# Mutational analysis of a minibinder against ATP synthase F1 subunit epsilon

The starting design was a 69-residue helical minibinder that lay with its first helix across the strands and an adjoining loop of ATP synthase F1 subunit epsilon from an unclassified Veillonella.

Target sequence: MSEGKTMHLDVITPDKKAFSGEVKFVVVRTELGELGILPRHADLVAALEIAPLRIDLPDGTRQFMANFGGFMEIKNNVITIVTPNCELPDESTKTVPNALKHVRKNV

Starting design: SEDEILSRFLKLMARIFFKLAKQFGEVDDDLEEFMERVENASPKESEKLLRELDKFIRDFAKKMRKRKQ

Folding the sequences together gives this model.
Amino acid sequence: MSEGKTMHLDVITPDKKAFSGEVKFVVVRTELGELGILPRHADLVAALEIAPLRIDLPDGTRQFMANFGGFMEIKNNVITIVTPNCELPDESTKTVPNALKHVRKNV
Amino acid sequence: SEDEILSRFLKLMARIFFKLAKQFGEVDDDLEEFMERVENASPKESEKLLRELDKFIRDFAKKMRKRKQ
């Protein structure tokens, strides 16, 4: 019987769902500042800045993704991030220059 | 198909942007009409509509910067 609180995170890019699953904690940078999100957070929508996205999984694992803008909605314990690009760190050196070139706006 | 995946991305991004614009009182007739076009669009129209959405988002960002001053 699992007692840890979780929420659902979807990270959606133009070509795929870059992440989908249960998470315990998310740190994201909005245009209003850095936001730490715990389960059952109040509903909100926000524009996102270019910054690391931190994802803490229920098993204690922590993941980072390079997020390149977009928008976030929190609603009913579901976080939806829609971003033009979001990459795992181990792939960032290969594609980072191109991704940075394309993220000059809040899309 | 690639068009269908892009169409889903377009609709999600537009819907969340629309909620944000609504929160700041920045929805006008042009944006409402655009949202209807997005919701009724075929997947083939997605790339064009994403370029149009980008213009709405840029205009919104300019308005938000002025409010912060």

Binder I5, L6 and F9 gathered around the target segment from I12 to D15. Further along helix 1, M13, I16, F17 and L20 surrounded target F71, joined by I57 from helix 3, while binder K19 formed a salt bridge with target E73.

All structures and effects on binding were computed, and none was measured. Each design was made from, and compared with, the best one so far, called the template.

## 1. F9→Y

Binder F9 rested against target I12, T13, P14, V82 and T83. Its mutation to tyrosine was computed to be favorable, and this design became the template. Y9 touched the same residues, so the contacts did not explain the gain, although the added hydroxyl may have suited this partly polar patch.

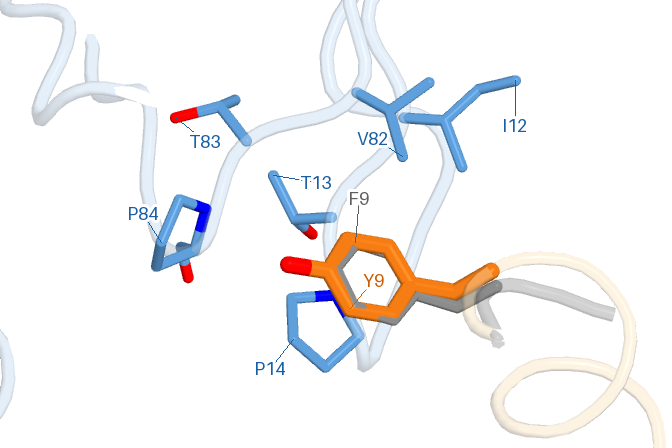
F9→Y beside target I12, T13, P14, V82, T83 and P84, with the old side chain gray, the new one orange and target residues blue. Each close-up shows one of several predicted models, with close polar atoms joined by dashes; some don't hold up in repeat predictions, and the text doesn't count them.

## 2. Y9→L

Leucine replaced the binder tyrosine that spanned target I12 to P14, V82 and T83. Predicted affinity fell sharply. The design could not be placed reliably on the target, suggesting that a shorter, branched side chain was a poor substitute for the broad ring.

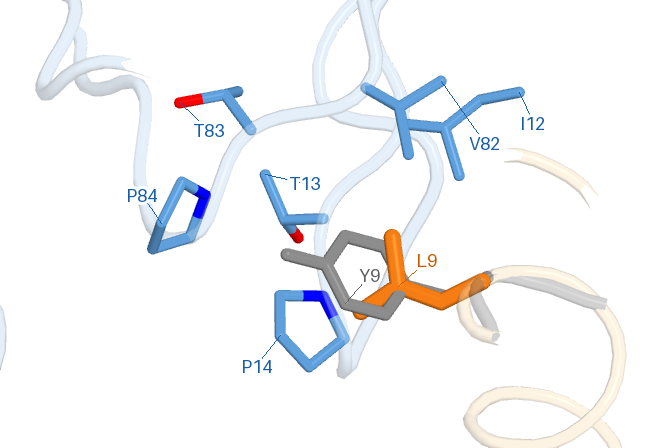
Y9→L laid onto the template's pose, with target I12, T13, P14, V82, T83 and P84.

## 3. M35→I

M35, in binder helix 2, had no consistent contact with the target. With isoleucine there, the modelled interaction was about as strong as before, and the template was kept. I35 also stayed clear of the interface.

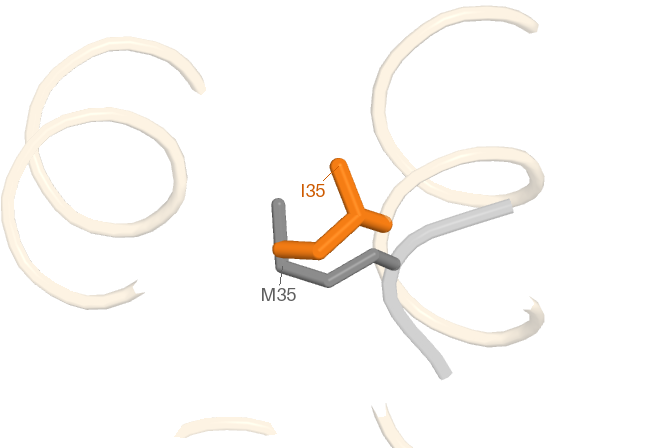
M35→I, with no target residue near enough to draw.

## 4. F17→N

Binder F17, which touched target F71, was changed to asparagine. The result was a large predicted loss. N17 still reached F71, but a small polar amide probably could not reproduce the close nonpolar fit between two rings.

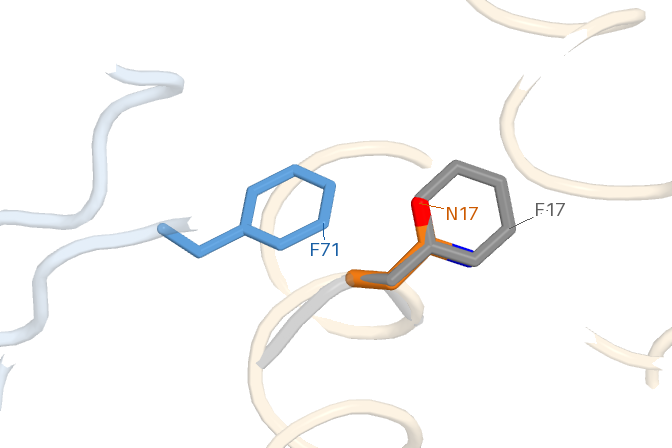
F17→N beside target F71.

## 5. R58→K

R58, in binder helix 3, had no lasting target partner. Exchanging it for lysine left predicted affinity essentially unchanged, and the mutation was not retained. K58 preserved the positive charge and likewise formed no stable contact.

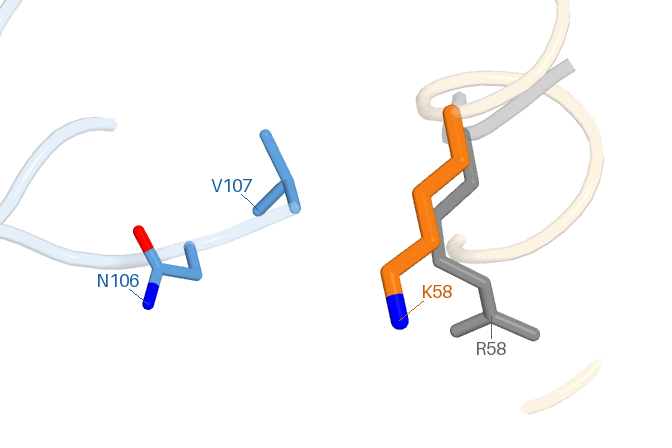
R58→K with target N106 and V107.

## 6. D54→H

Histidine replaced D54, another helix 3 residue that did not regularly meet the target. The mutation was computed to be neutral and was set aside. H54 found no partner either, which may explain why removing the negative charge mattered so little.

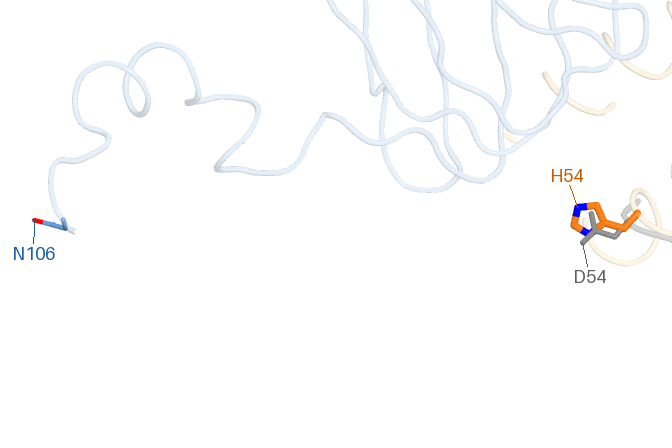
D54→H with target N106.

## 7. I57→V

Binder I57 reached from helix 3 to target F71. Shortening it to valine was expected neither to help nor to hurt, and the template stood. V57 maintained the contact, so the extra carbon appeared dispensable.

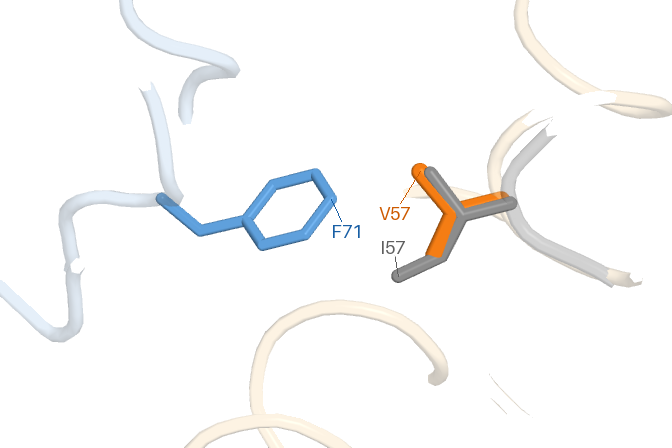
I57→V beside target F71.

## 8. Y9→S

Binder Y9, whose ring lay against target I12, T13, P14, V82 and T83, was mutated to serine. The modelled interaction became much weaker. S9 held no consistent contact, and the binder adopted a different pose. Together with the leucine design, this implied that the site needed an aromatic ring, and that neither a hydroxyl nor hydrophobicity alone was enough.

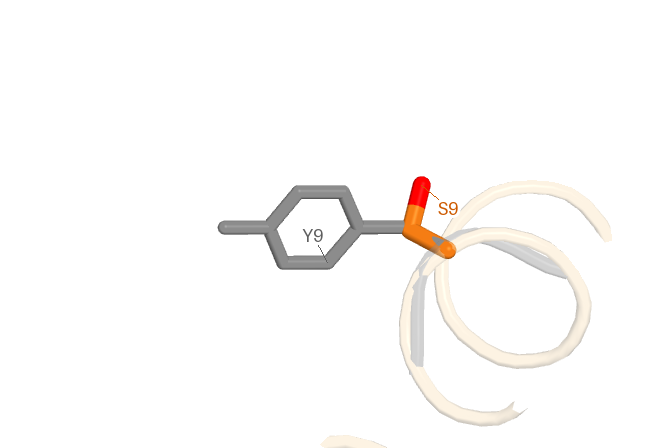
Y9→S with the template laid onto the new pose and no target residue near enough to draw.

## 9. F17→L

Leucine took the place of binder F17, a neighbor of target F71. This was computed to be strongly unfavorable. L17 remained in contact with F71, as asparagine had. Since both polar and nonpolar replacements were costly, the size or flat shape of phenylalanine probably mattered, either against F71 or in supporting the binder's own fold.

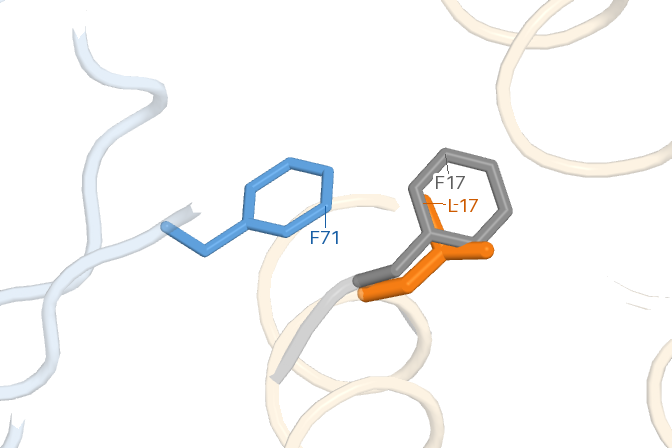
F17→L beside target F71.

## 10. Q23→W

In the template, binder Q23 lay against target V45. Introducing tryptophan caused a steep fall in predicted affinity. W23 made no dependable target contact, and binder L20 lost touch with target A46. The bulky indole may have fitted poorly and disturbed the seating of this end of the helix.

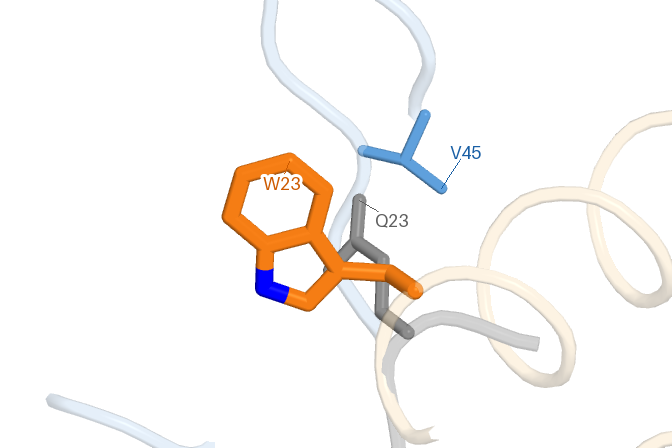
Q23→W beside target V45.

## 11. K19→Y

Binder K19 touched target V45 and paired with E73, while lying near the like charge of target K75. Tyrosine in its place was expected to hurt binding considerably. Y19 kept only the V45 contact. The lost salt bridge probably outweighed any relief of repulsion from K75, though the ring's bulk could also have contributed.

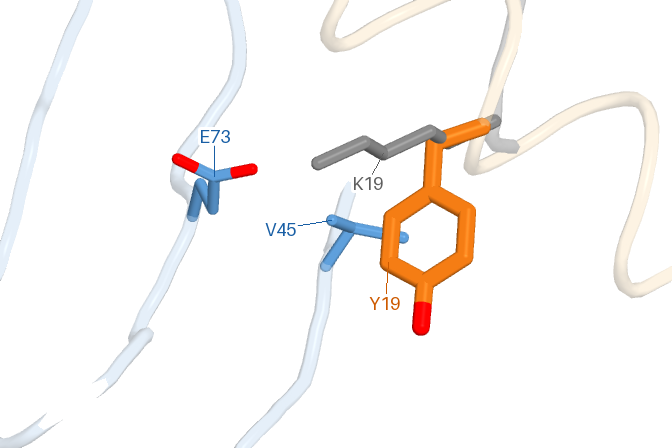
K19→Y beside target V45 and E73.

## 12. L20→F

Binder L20 covered target V45, A46, A47 and F71 in the template. Enlarging it to phenylalanine produced no clear predicted gain or loss, so leucine stayed. F20 covered the same residues, while binder I16 traded its contact with target V45 for one with T80. This nonpolar patch apparently accommodated either side chain.

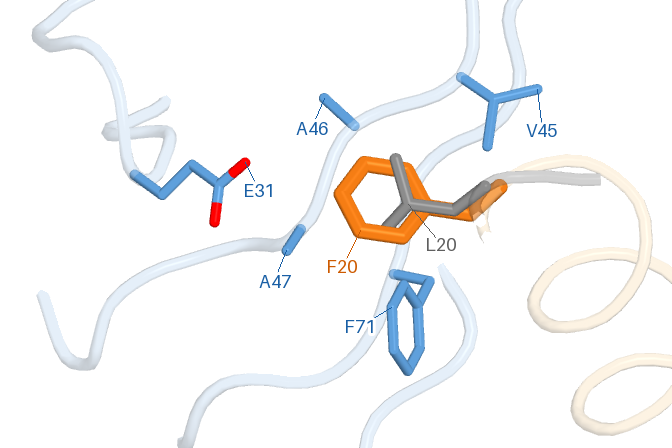
L20→F with target E31, V45, A46, A47 and F71.

## 13. L6→Y

Binder L6, which leaned on the target loop at P14, was mutated to tyrosine. The modelled interaction weakened markedly. Y6 still touched P14, so the contacts offered no explanation, although a longer, more rigid side chain may have sat awkwardly against the loop.

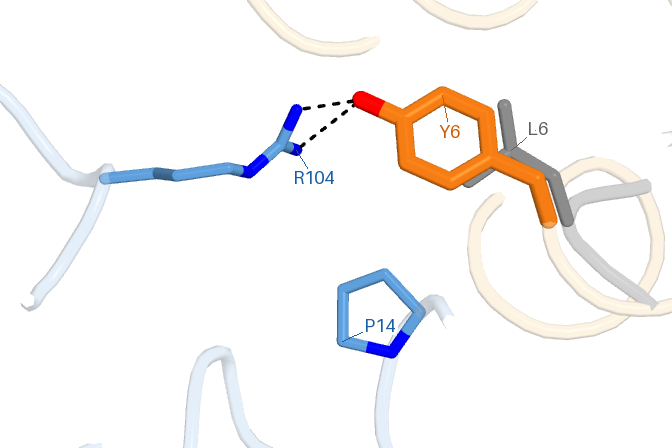
L6→Y with target P14 and R104.

## 14. L12→T

Binder L12, in contact with target I12, was replaced by threonine. Predicted affinity rose, and this design, which also carried Y9, became the template. T12 touched both I12 and V82 of the target. In addition, binder R15 formed a salt bridge with target E73, and binder I16 reached target T80. The smaller side chain may have let the helix settle more snugly against the strands.

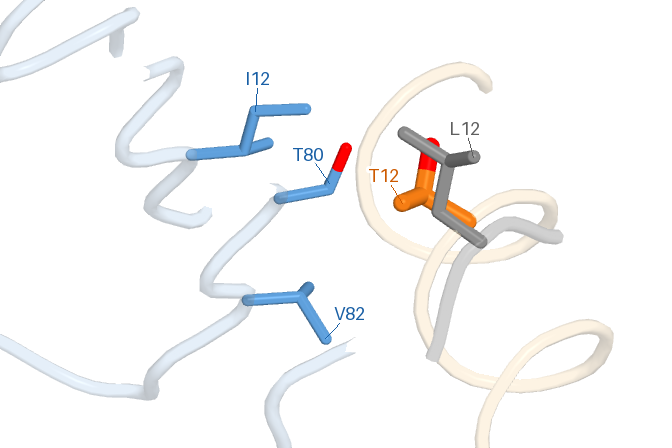
L12→T beside target I12, T80 and V82.

## 15. M13→L

Binder M13 contacted target F71 and V82. Substituting leucine made little difference to the modelled interaction, and methionine was retained. L13 preserved both contacts, although binder I16 no longer touched F71. Another nonpolar side chain of similar size thus seemed adequate here.

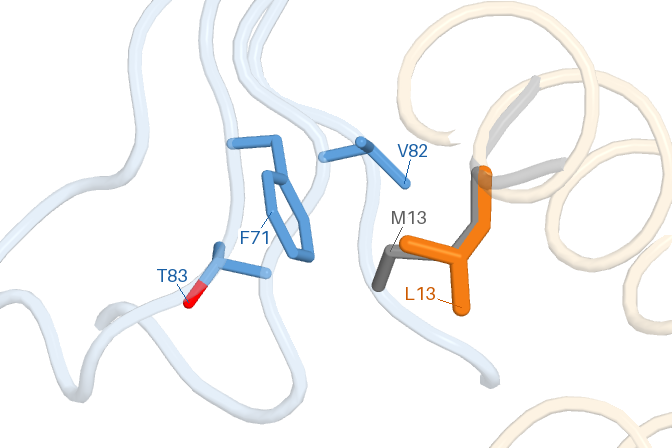
M13→L beside target F71, V82 and T83.

## 16. I5→K

Lysine was introduced at binder I5, which bordered target D15. Predicted affinity held roughly level, leaving the template in place. K5 touched D15 without forming a salt bridge, and binder Q23 lost its contact with target V45. Opposite charges at this probably solvent-exposed edge appeared to offer little by proximity alone.

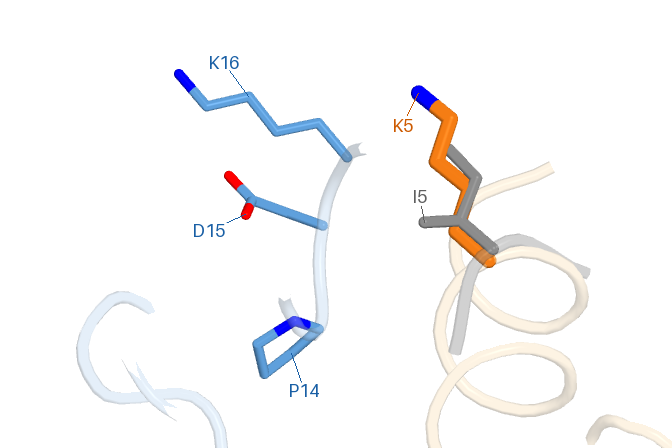
I5→K beside target P14, D15 and K16.

## 17. K68→R

K68, near the binder's C terminus, had no persistent target contact. Its mutation to arginine was computed to be about neutral and was not carried forward. R68 did form a salt bridge with target E31, but an ion pair at an exposed, possibly mobile chain end may have added little.

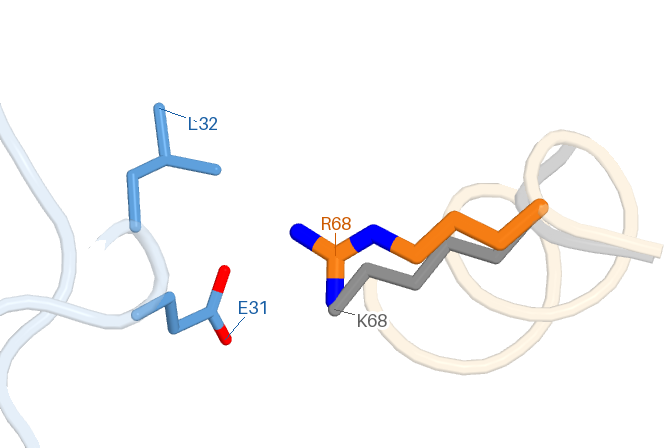
K68→R beside target E31 and L32.

## 18. I16→Q

Binder I16, which sat against target F71, E73 and T80, was changed to glutamine. A large predicted loss followed. The binder shifted to another pose, in which Q16 touched only F71. A polar amide was probably ill suited to the middle of this largely nonpolar face.

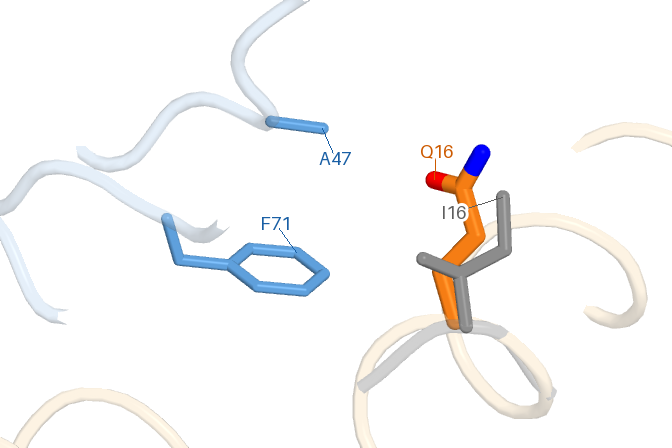
I16→Q with the template laid onto the new pose, showing target A47 and F71.

The best design overall was design 14, carrying F9→Y/L12→T. It had a confidently modelled interface and higher predicted affinity than the starting design.

Final design: SEDEILSRYLKTMARIFFKLAKQFGEVDDDLEEFMERVENASPKESEKLLRELDKFIRDFAKKMRKRKQ

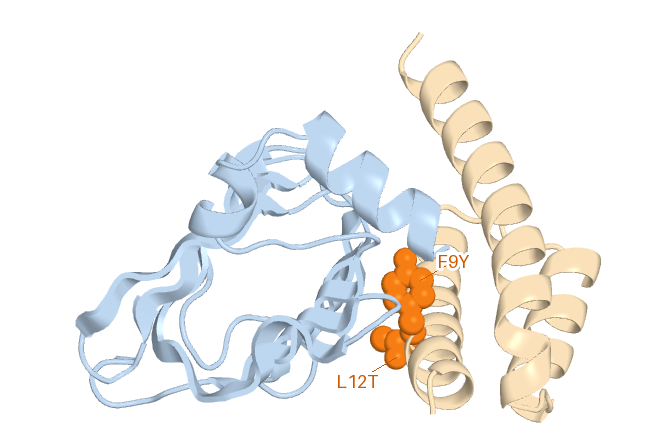
The final complex, with the target pale blue, the binder pale orange and the side chains that differ from the start as orange spheres.

## What the predictions favored at this target

The modelled interface rested mainly on binder helix 1. The predictions favored an aromatic residue at position 9, tyrosine over phenylalanine, against target I12 to P14, V82 and T83. Around target F71, they favored phenylalanine at binder position 17 and isoleucine at 16, while tolerating methionine or leucine at 13, leucine or phenylalanine at 20, and isoleucine or valine at 57.

The smaller threonine was preferred to leucine at binder position 12, and it brought R15 alongside K19 as a salt-bridge partner for target E73. Toward the ends of the binding face, binder L6 and Q23 were best left in place, whereas the mutations tried in helices 2 and 3, and lysine at position 5, offered no predicted advantage.

The predictions argued against removing the ring at binder position 9 or 17, putting polar glutamine at 16, trading the charge at 19 for tyrosine, or placing a large aromatic side chain at 6 or 23.